# Two binder helices on a greasy groove

What do you do with a phenylalanine that sits on a protein's surface among leucines and isoleucines? It is the one aromatic side chain that the starting binder touches on this target, the ABC-three component system middle component 8 from Clostridium. Around it lie a few serines, lysines and an aspartate, so a binder here has to satisfy grease and charge together.

The structures are models and every verdict on binding is a prediction computed from the modelled interface; nothing here has been measured.

The target's sequence: MIRPHKYLDIDSCVLRIASLILKEMIDSKIISYAELYNKIYKIVGQNIEYTFLPSLNFIYLLGKIEYHEENDMLELLL

The starting binder, a minibinder of 88 residues: HLSDEELVRMYIELAEELAEIGLGGDSSKRRTAIELIKAIEREVRRLKKEDPDSKIYEEALRYLRKLREAVEKGDPRAFREIVRASRQ

The phenylalanine is target Phe58. Binder helix 1 reaches it with Met10, Tyr11 and Leu14, and runs on past target Leu15, Ser19 and Leu22. Binder helix 2 lies along target Ile26, Asp27, Leu62, Lys64 and Leu78. Each substitution below is made on the current lead, the best design so far, beginning with the starting binder.

## Helix 2, near target Leu61

What does a charge do beside a leucine? Binder Glu43, well along helix 2, only grazes target Leu61. Take E43Q, which keeps the length of the side chain but removes its negative charge. The mutant comes out ahead in the prediction and becomes the current lead. Gln43 now uses its side chain to hydrogen-bond to the backbone of target Leu61. Perhaps a neutral polar group is simply easier to settle among leucines than a charged one.

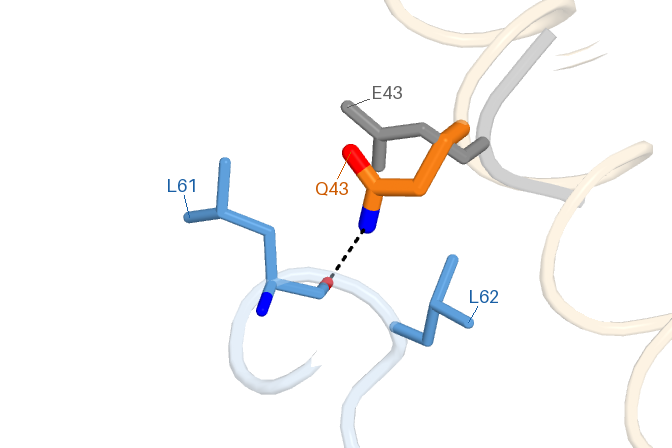
The E43Q substitution in close-up, with the old side chain in gray, the new one in orange, and the target's Leu61 and Leu62 in blue. Each close-up shows one of several predicted models, with close polar atoms joined by dashes; the text goes by what most predictions agree on, which may be fewer bonds.

## Helix 2, along target Ile26, Asp27 and Leu62

How much side chain is wanted at binder position 32? Thr32 rests against target Ile26 and Leu78, and T32S trims away a methyl group. This one comes out ahead as well, and Ser32 is carried forward. The serine keeps Ile26 and gives up Leu78, but binder Leu36 now reaches target Leu22 and Leu78, and binder Gln43 meets target Leu62. Binder Ile21 loses its contact with Ile26. A likely reading is that the smaller residue lets its neighbors sit closer.

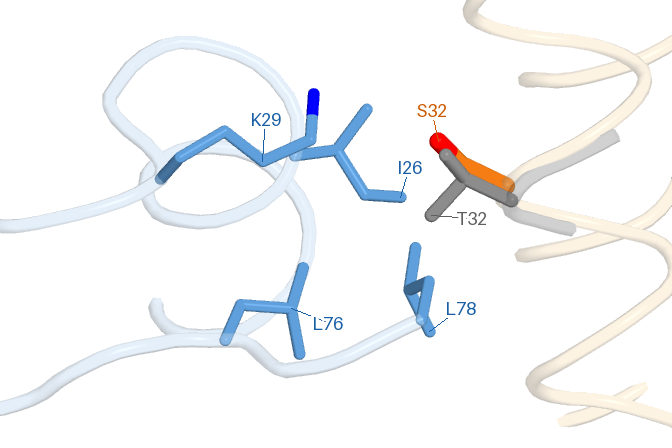
The T32S substitution, shown with the target's Ile26, Lys29, Leu76 and Leu78.

Does binder position 29 need a full positive charge, or will a polar ring do? Binder Lys29 lies over target Ile26 and forms a salt bridge with target Asp27. In K29H, histidine takes its place. The prediction puts this mutant behind, so Lys29 stays. His29 still covers Ile26 and makes a hydrogen bond to Asp27. Histidine is mostly uncharged at neutral pH, so a weaker attraction to the aspartate may account for the loss.

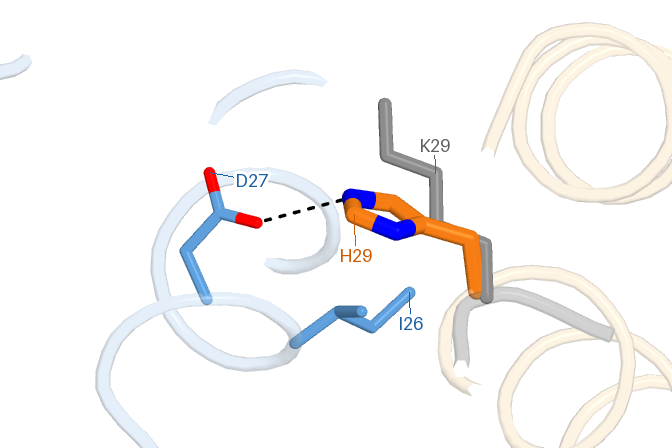
The K29H substitution, shown with the target's Ile26 and Asp27.

If target Ile26 is greasy, why not offer it more grease? Binder Ser32 touches that isoleucine and little else, and S32I puts a branched hydrophobic side chain there. The mutant comes out far behind in the prediction, and serine is kept. The model no longer settles on a reliable placement for the binder, so there are no new contacts to read. Bulk is the probable trouble, in keeping with the earlier step from threonine down to serine.

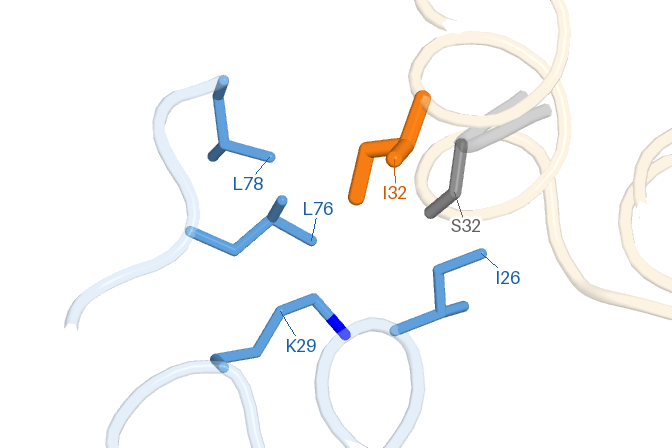
The S32I substitution, shown with the target's Ile26, Lys29, Leu76 and Leu78.

Can one greasy side chain stand in for another? Binder Leu36 sits in the thick of things, against target Leu22, Ile26, Lys64 and Leu78. L36M swaps it for methionine, similar in size but unbranched and more flexible. Far behind is the verdict, and Leu36 remains. The pose is again lost, and since both residues are hydrophobic, the contacts offer no real explanation.

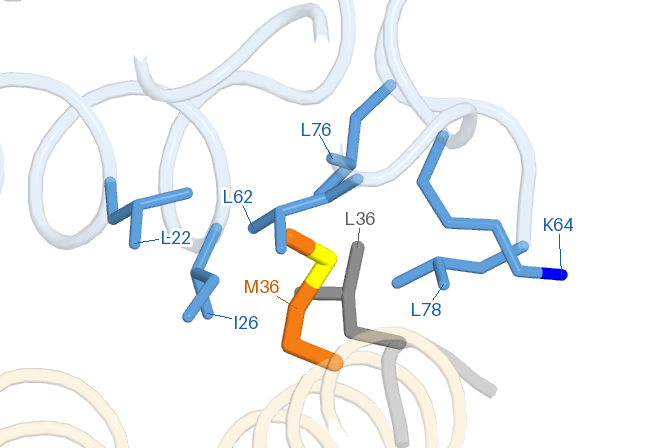
The L36M substitution, shown with the target's Leu22, Ile26, Leu62, Lys64, Leu76 and Leu78.

Would an aromatic ring cover target Leu62 better than binder Ile40 does? Ile40 lies against that leucine, and I40F replaces it with a larger, flat side chain. This mutant also falls far behind in the prediction, leaving Ile40 in the current lead. No dependable arrangement of the two proteins comes out of the model. The ring may be too large for the space the isoleucine fills.

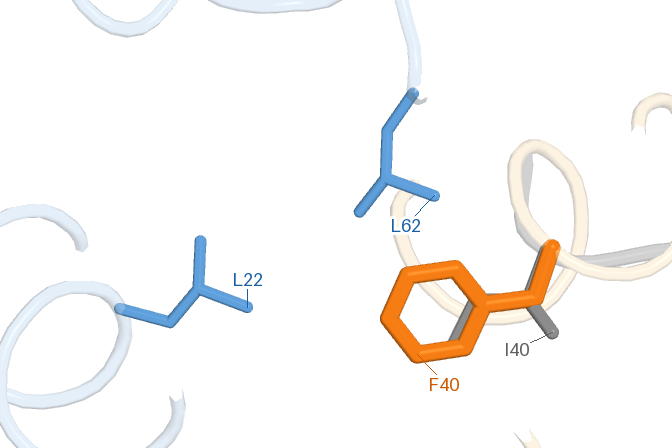
The I40F substitution, with the variant laid onto the earlier design's pose, beside the target's Leu22 and Leu62.

And what about the smallest residue in this stretch? Binder Ala39 touches target Leu62 and Lys64. A39Y trades its single methyl group for a whole phenol ring. The result is far behind, and the alanine stays. Here too the modelled binding position becomes unreliable, as might be expected if the helix runs close to the target and has little room for a large side chain.

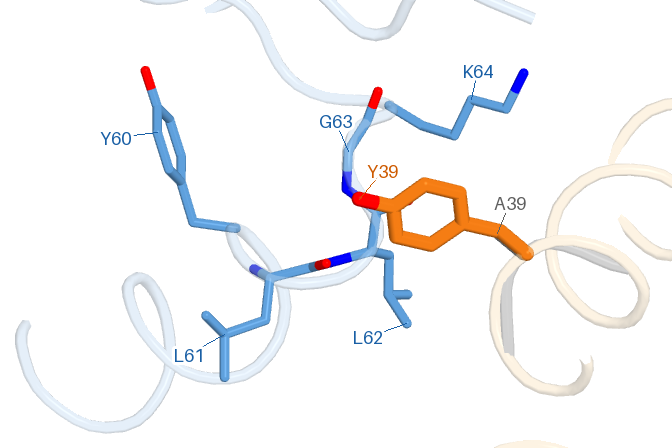
The A39Y substitution, with the variant laid onto the earlier design's pose, beside the target's Tyr60, Leu61, Leu62, Gly63 and Lys64.

## Helix 1, from target Arg3 to Phe58

Can a residue that touches nothing still matter? Binder Arg9, near the start of helix 1, has no lasting contact with the target. R9M makes it neutral and greasy. The mutant comes out ahead, and Met9 joins the current lead. It lies against target Arg3 and Pro4, while binder Glu16 forms a salt bridge with Arg3, and binder Tyr63 and Ser86 each hydrogen-bond to it. Removing one arginine from the neighborhood of another may ease a repulsion between like charges.

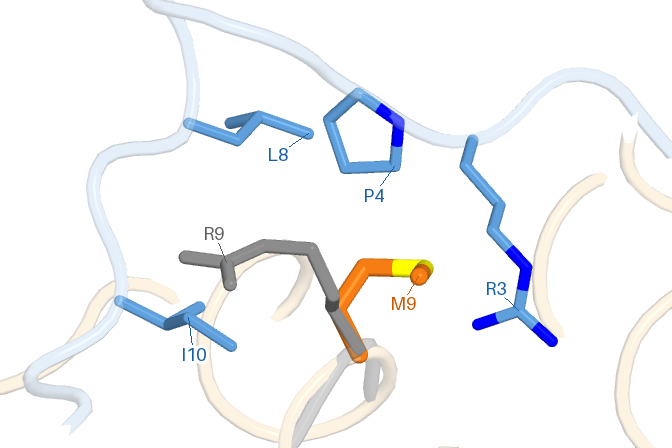
The R9M substitution, with the old binder laid onto the new pose, beside the target's Arg3, Pro4, Leu8 and Ile10.

What if three positions on helix 1 change together? Binder Tyr11 rests on target Phe58 and Leu62, Glu13 on target Leu15, and Glu17 on target Ser19. The combined substitutions are Y11W, E13R and E17N. The triple mutant comes out ahead in the prediction, and all three are carried forward. Trp11 covers Phe58, Leu61 and Leu62; Arg13 still lies on Leu15; Asn17 keeps Ser19 and adds a hydrogen bond to it. Binder Met10 gains target Asp11 but loses Leu15, and the contacts of Met9 with Pro4 and of Glu16 with Arg3 disappear. The larger aromatic surface of tryptophan could help, but with three changes at once, none can claim the credit.

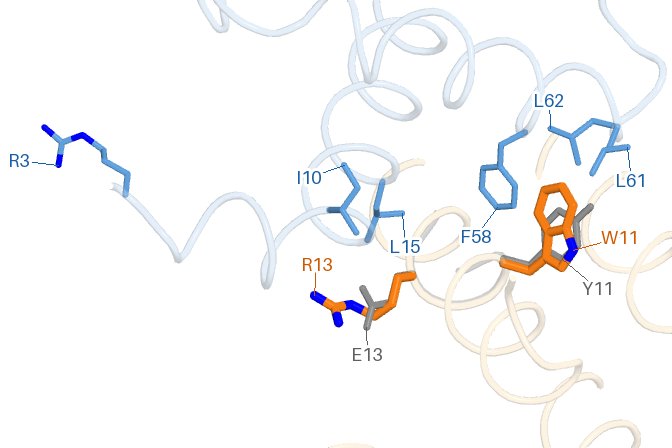
The Y11W and E13R substitutions, shown with the target's Arg3, Ile10, Leu15, Phe58, Leu61 and Leu62.

Should the next turn of the helix carry a tryptophan too? Binder Leu14 nestles among target Leu15, Ala18, Ser19 and Leu22. L14W puts the largest natural side chain in its place. It comes out far behind, so Leu14 is retained. The model finds no trustworthy pose, and a clash of size with this crowded spot is the natural suspicion.

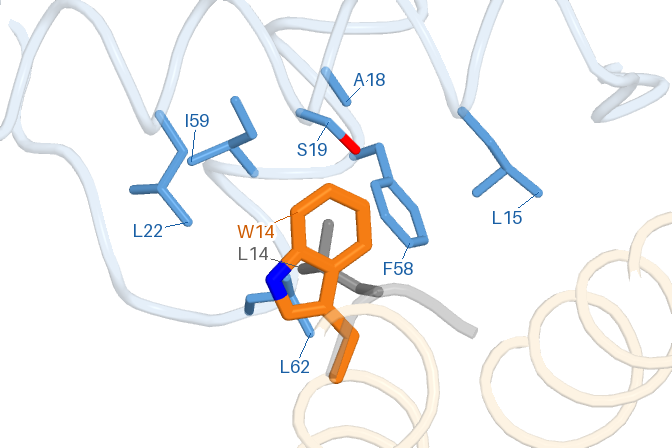
The L14W substitution, shown with the target's Leu15, Ala18, Ser19, Leu22, Phe58, Ile59 and Leu62.

Is a smaller aromatic, with a hydroxyl group, any different? L14Y starts from the same leucine and the same four target neighbors. In the prediction it too lands far behind, and the current lead is unchanged. Once more the placement cannot be relied on. Tyrosine is still much bulkier than leucine, so the same inference about space fits both mutants.

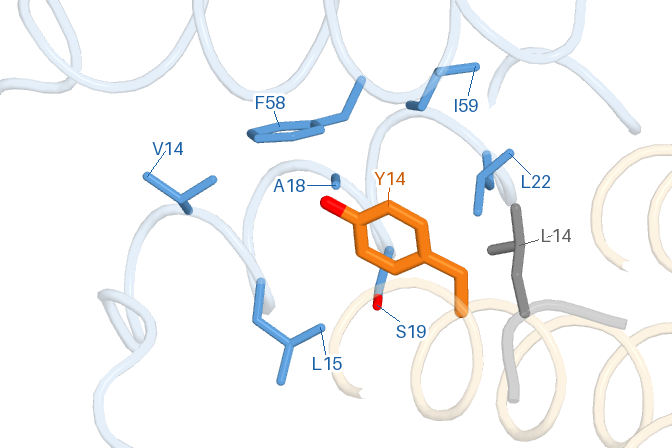
The L14Y substitution, shown with the target's Val14, Leu15, Ala18, Ser19, Leu22, Phe58 and Ile59.

Does binder position 11 need tryptophan in particular? Trp11 covers target Phe58, Leu61 and Leu62, and W11F swaps in a smaller aromatic. The two designs come out level, and Trp11 stays. Phe11 touches the same three residues. Around it, binder Met10 picks up target Leu15, Leu14 picks up Phe58 and Gln43 lies against Leu61, while Ala39 lets go of Leu62. An aromatic, greasy surface seems to be enough here, whichever ring supplies it.

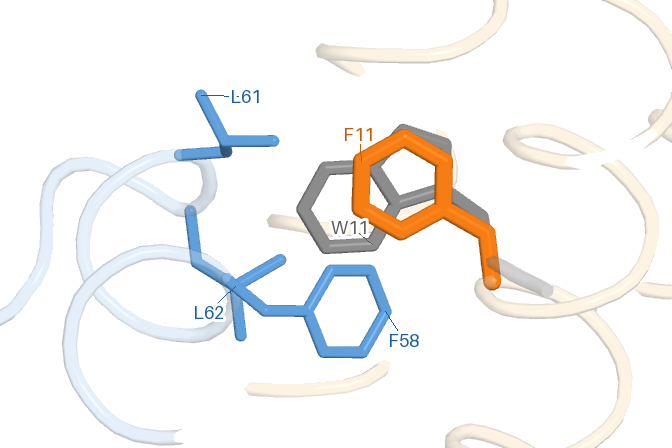
The W11F substitution, shown with the target's Phe58, Leu61 and Leu62.

Then is a ring needed at all? One mutant combines W11L with S27E and Q43R. Trp11 has its three contacts, Ser27 has no steady one, and Gln43 holds its hydrogen bond to the backbone of target Leu61. The prediction shows no real difference, and none of the three is adopted. Leu11 touches only Phe58, Glu27 still meets nothing, and Arg43 merely skims Leu61. Binder Met10 gains Leu15 and Leu14 gains Phe58, while Glu35 loses Leu78. Gains may be offsetting losses, but the bundle cannot say which.

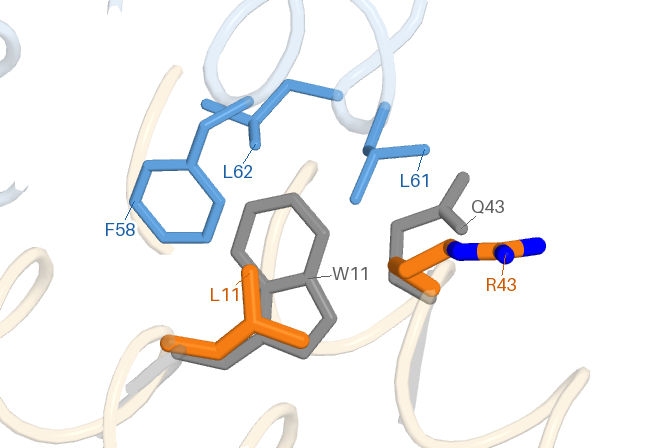
The W11L and Q43R substitutions, shown with the target's Phe58, Leu61 and Leu62.

Could another aromatic, one turn earlier, help to cover target Phe58? Binder Leu7 just brushes it, and L7F offers a ring. The mutant comes out even with the current lead, which keeps Leu7. Phe7 does settle against Phe58, yet the extra contact brings no predicted gain. Perhaps that phenylalanine is already well covered.

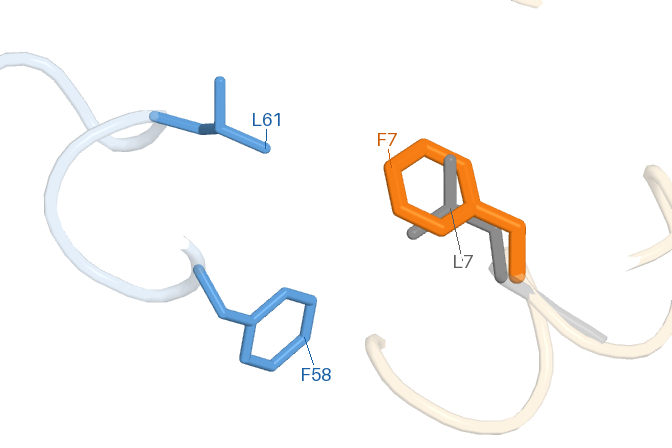
The L7F substitution, shown with the target's Phe58 and Leu61.

What does W11L do by itself? Trp11 again starts with target Phe58, Leu61 and Leu62. On its own, the substitution neither gains nor loses in the prediction, and tryptophan remains. Leu11 keeps only Phe58, while binder Leu14 gains that same residue and Gln43 rests on Leu61. Leucine is smaller but still greasy, and its neighbors may make up for the lost surface.

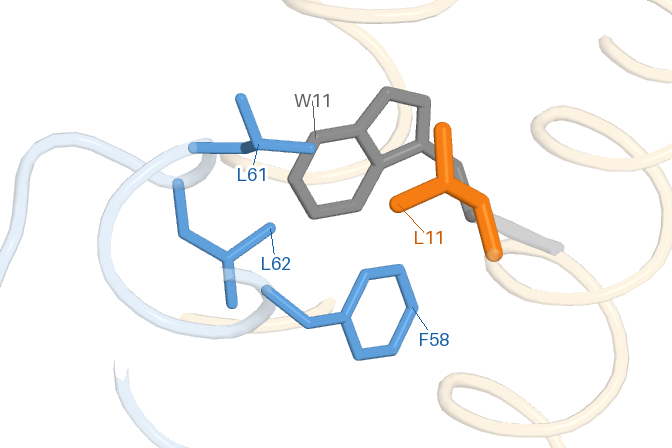
The W11L substitution by itself, shown with the target's Phe58, Leu61 and Leu62.

## Both helices, around target Leu22 and Ile26

What if a negative charge goes where binder Leu36 sits? That leucine touches target Leu22, Ile26, Lys64 and Leu78, and L36D might hope to pair with the lysine. It comes out far behind, and Leu36 is kept. The model offers no secure pose, let alone a salt bridge. Burying a charge among three hydrophobic residues is probably too costly.

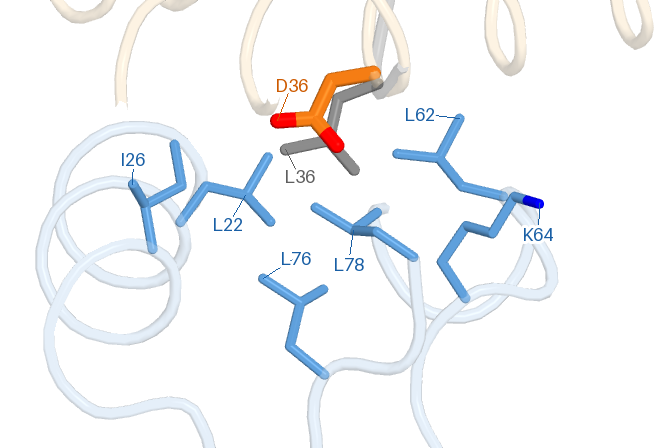
The L36D substitution, with the variant laid onto the earlier design's pose, beside the target's Leu22, Ile26, Leu62, Lys64, Leu76 and Leu78.

Is binder Lys29 useful for its charge or for its greasy stem? In the current lead its only listed contact is with target Ile26, and K29M keeps a long side chain without the charge. The mutant comes out far behind, so the lysine stays. Met29 still lies on Ile26; binder Leu14 gains Phe58 and Glu35 loses Leu78. These small shifts hardly explain so large a drop, though losing a positive charge near target Asp27 may contribute.

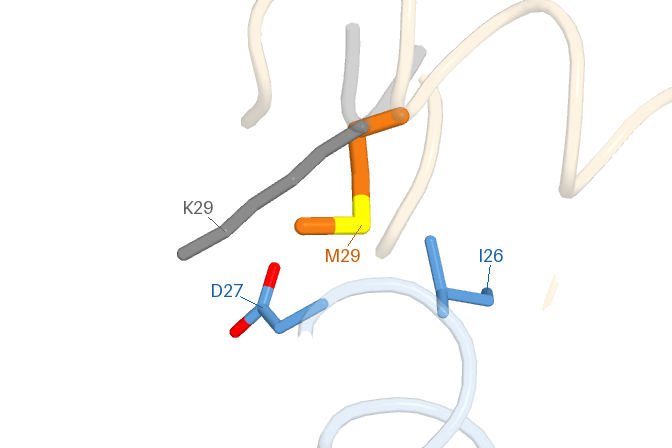
The K29M substitution, shown with the target's Ile26 and Asp27.

How much of binder Leu18 does target Leu22 need? The two rest against each other, and L18V shortens the binder's side by one carbon. The designs come out about equal, and Leu18 is kept. Val18 only skirts Leu22, and binder Leu36 loses Lys64. So small a trim, still hydrophobic, is apparently tolerated.

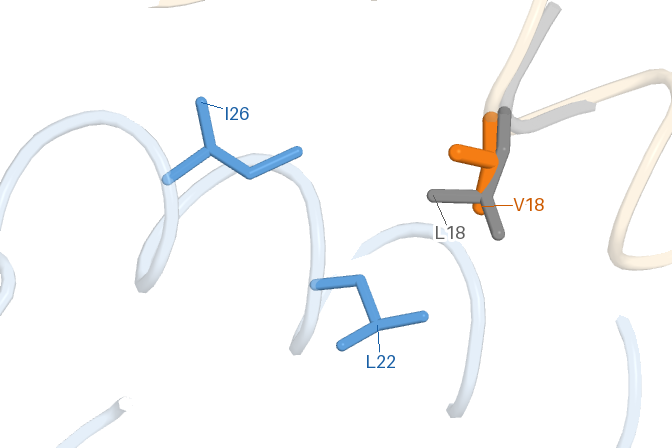
The L18V substitution, shown with the target's Leu22 and Ile26.

Can several edge contacts be rebuilt at once? Binder Leu18 touches target Leu22, Glu35 touches Leu78 and Ile40 touches Leu62. The substitutions are L18A, E35I and I40M. Together they come out far behind in the prediction, and none is adopted. The pose is no longer dependable, so there are no contacts to compare. Nothing here separates the three effects.

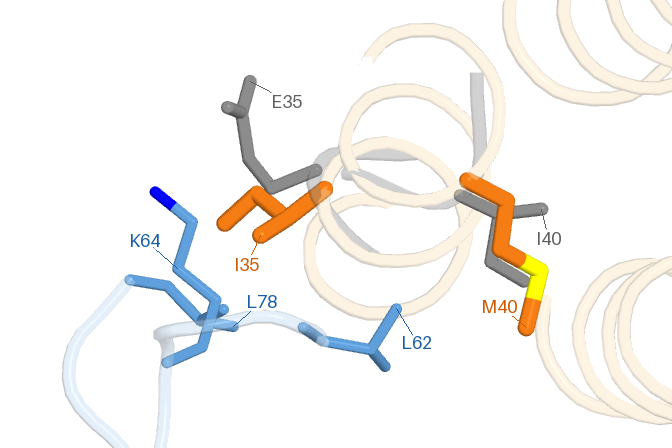
The I40M and E35I substitutions, with the variant laid onto the earlier design's pose, beside the target's Leu62, Lys64 and Leu78.

## The complex as a whole

Which design stands at the end? It is the one carrying E43Q, T32S, R9M, Y11W, E13R and E17N, and it comes out far ahead of the starting binder in the prediction, with a confidently modelled interface.

The final binder: HLSDEELVMMWIRLAENLAEIGLGGDSSKRRSAIELIKAIERQVRRLKKEDPDSKIYEEALRYLRKLREAVEKGDPRAFREIVRASRQ

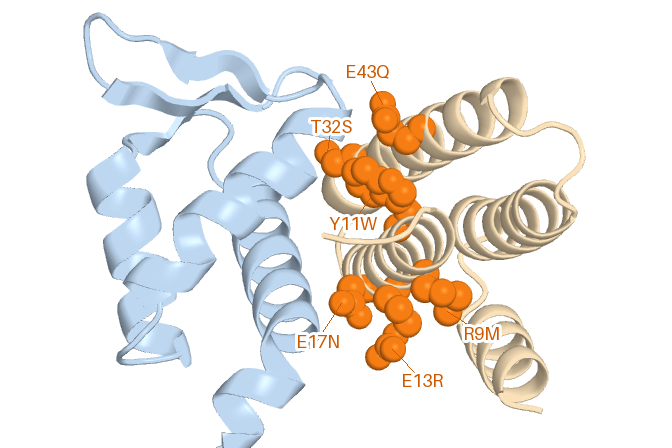
The whole final complex, with the target in pale blue, the binder in pale orange, and the side chains that differ from the start as orange spheres.

## What this target wants from a binder

What, then, do the predictions favor? On helix 1, they favor leucine at binder position 14, among target Leu15, Ala18, Ser19 and Leu22, and they disfavor large aromatics there. Position 11, over target Phe58, wants a sizeable greasy side chain, but tryptophan, phenylalanine and leucine come out level. Position 7 accepts leucine or phenylalanine, and position 18 leucine or valine. Methionine is favored over arginine at position 9, although its first contacts with Arg3 and Pro4 are absent from the final interface. Arg13 and Asn17 arrive together with Trp11, so their separate worth is unknown.

On helix 2, the need is for close fit. Leucine at position 36 is the firmest requirement, since both methionine and aspartate fail badly. Position 39 favors small alanine over tyrosine, and position 32 favors serine over threonine, with isoleucine far worse. Isoleucine at position 40 is preferred to phenylalanine; methionine there is tried only in company. Lysine at position 29, near target Asp27, is favored over both histidine and methionine. Glutamine at position 43 improves on glutamate, though arginine there, tested only within a bundle, does no visible harm.

The things to avoid are bulk where the helices run close to the target, and charge buried among its leucines. More contact is not always a predicted gain, as L7F shows. And one question stays open: binder Arg42 sits near target Lys64, like charge beside like, and no mutant tests it.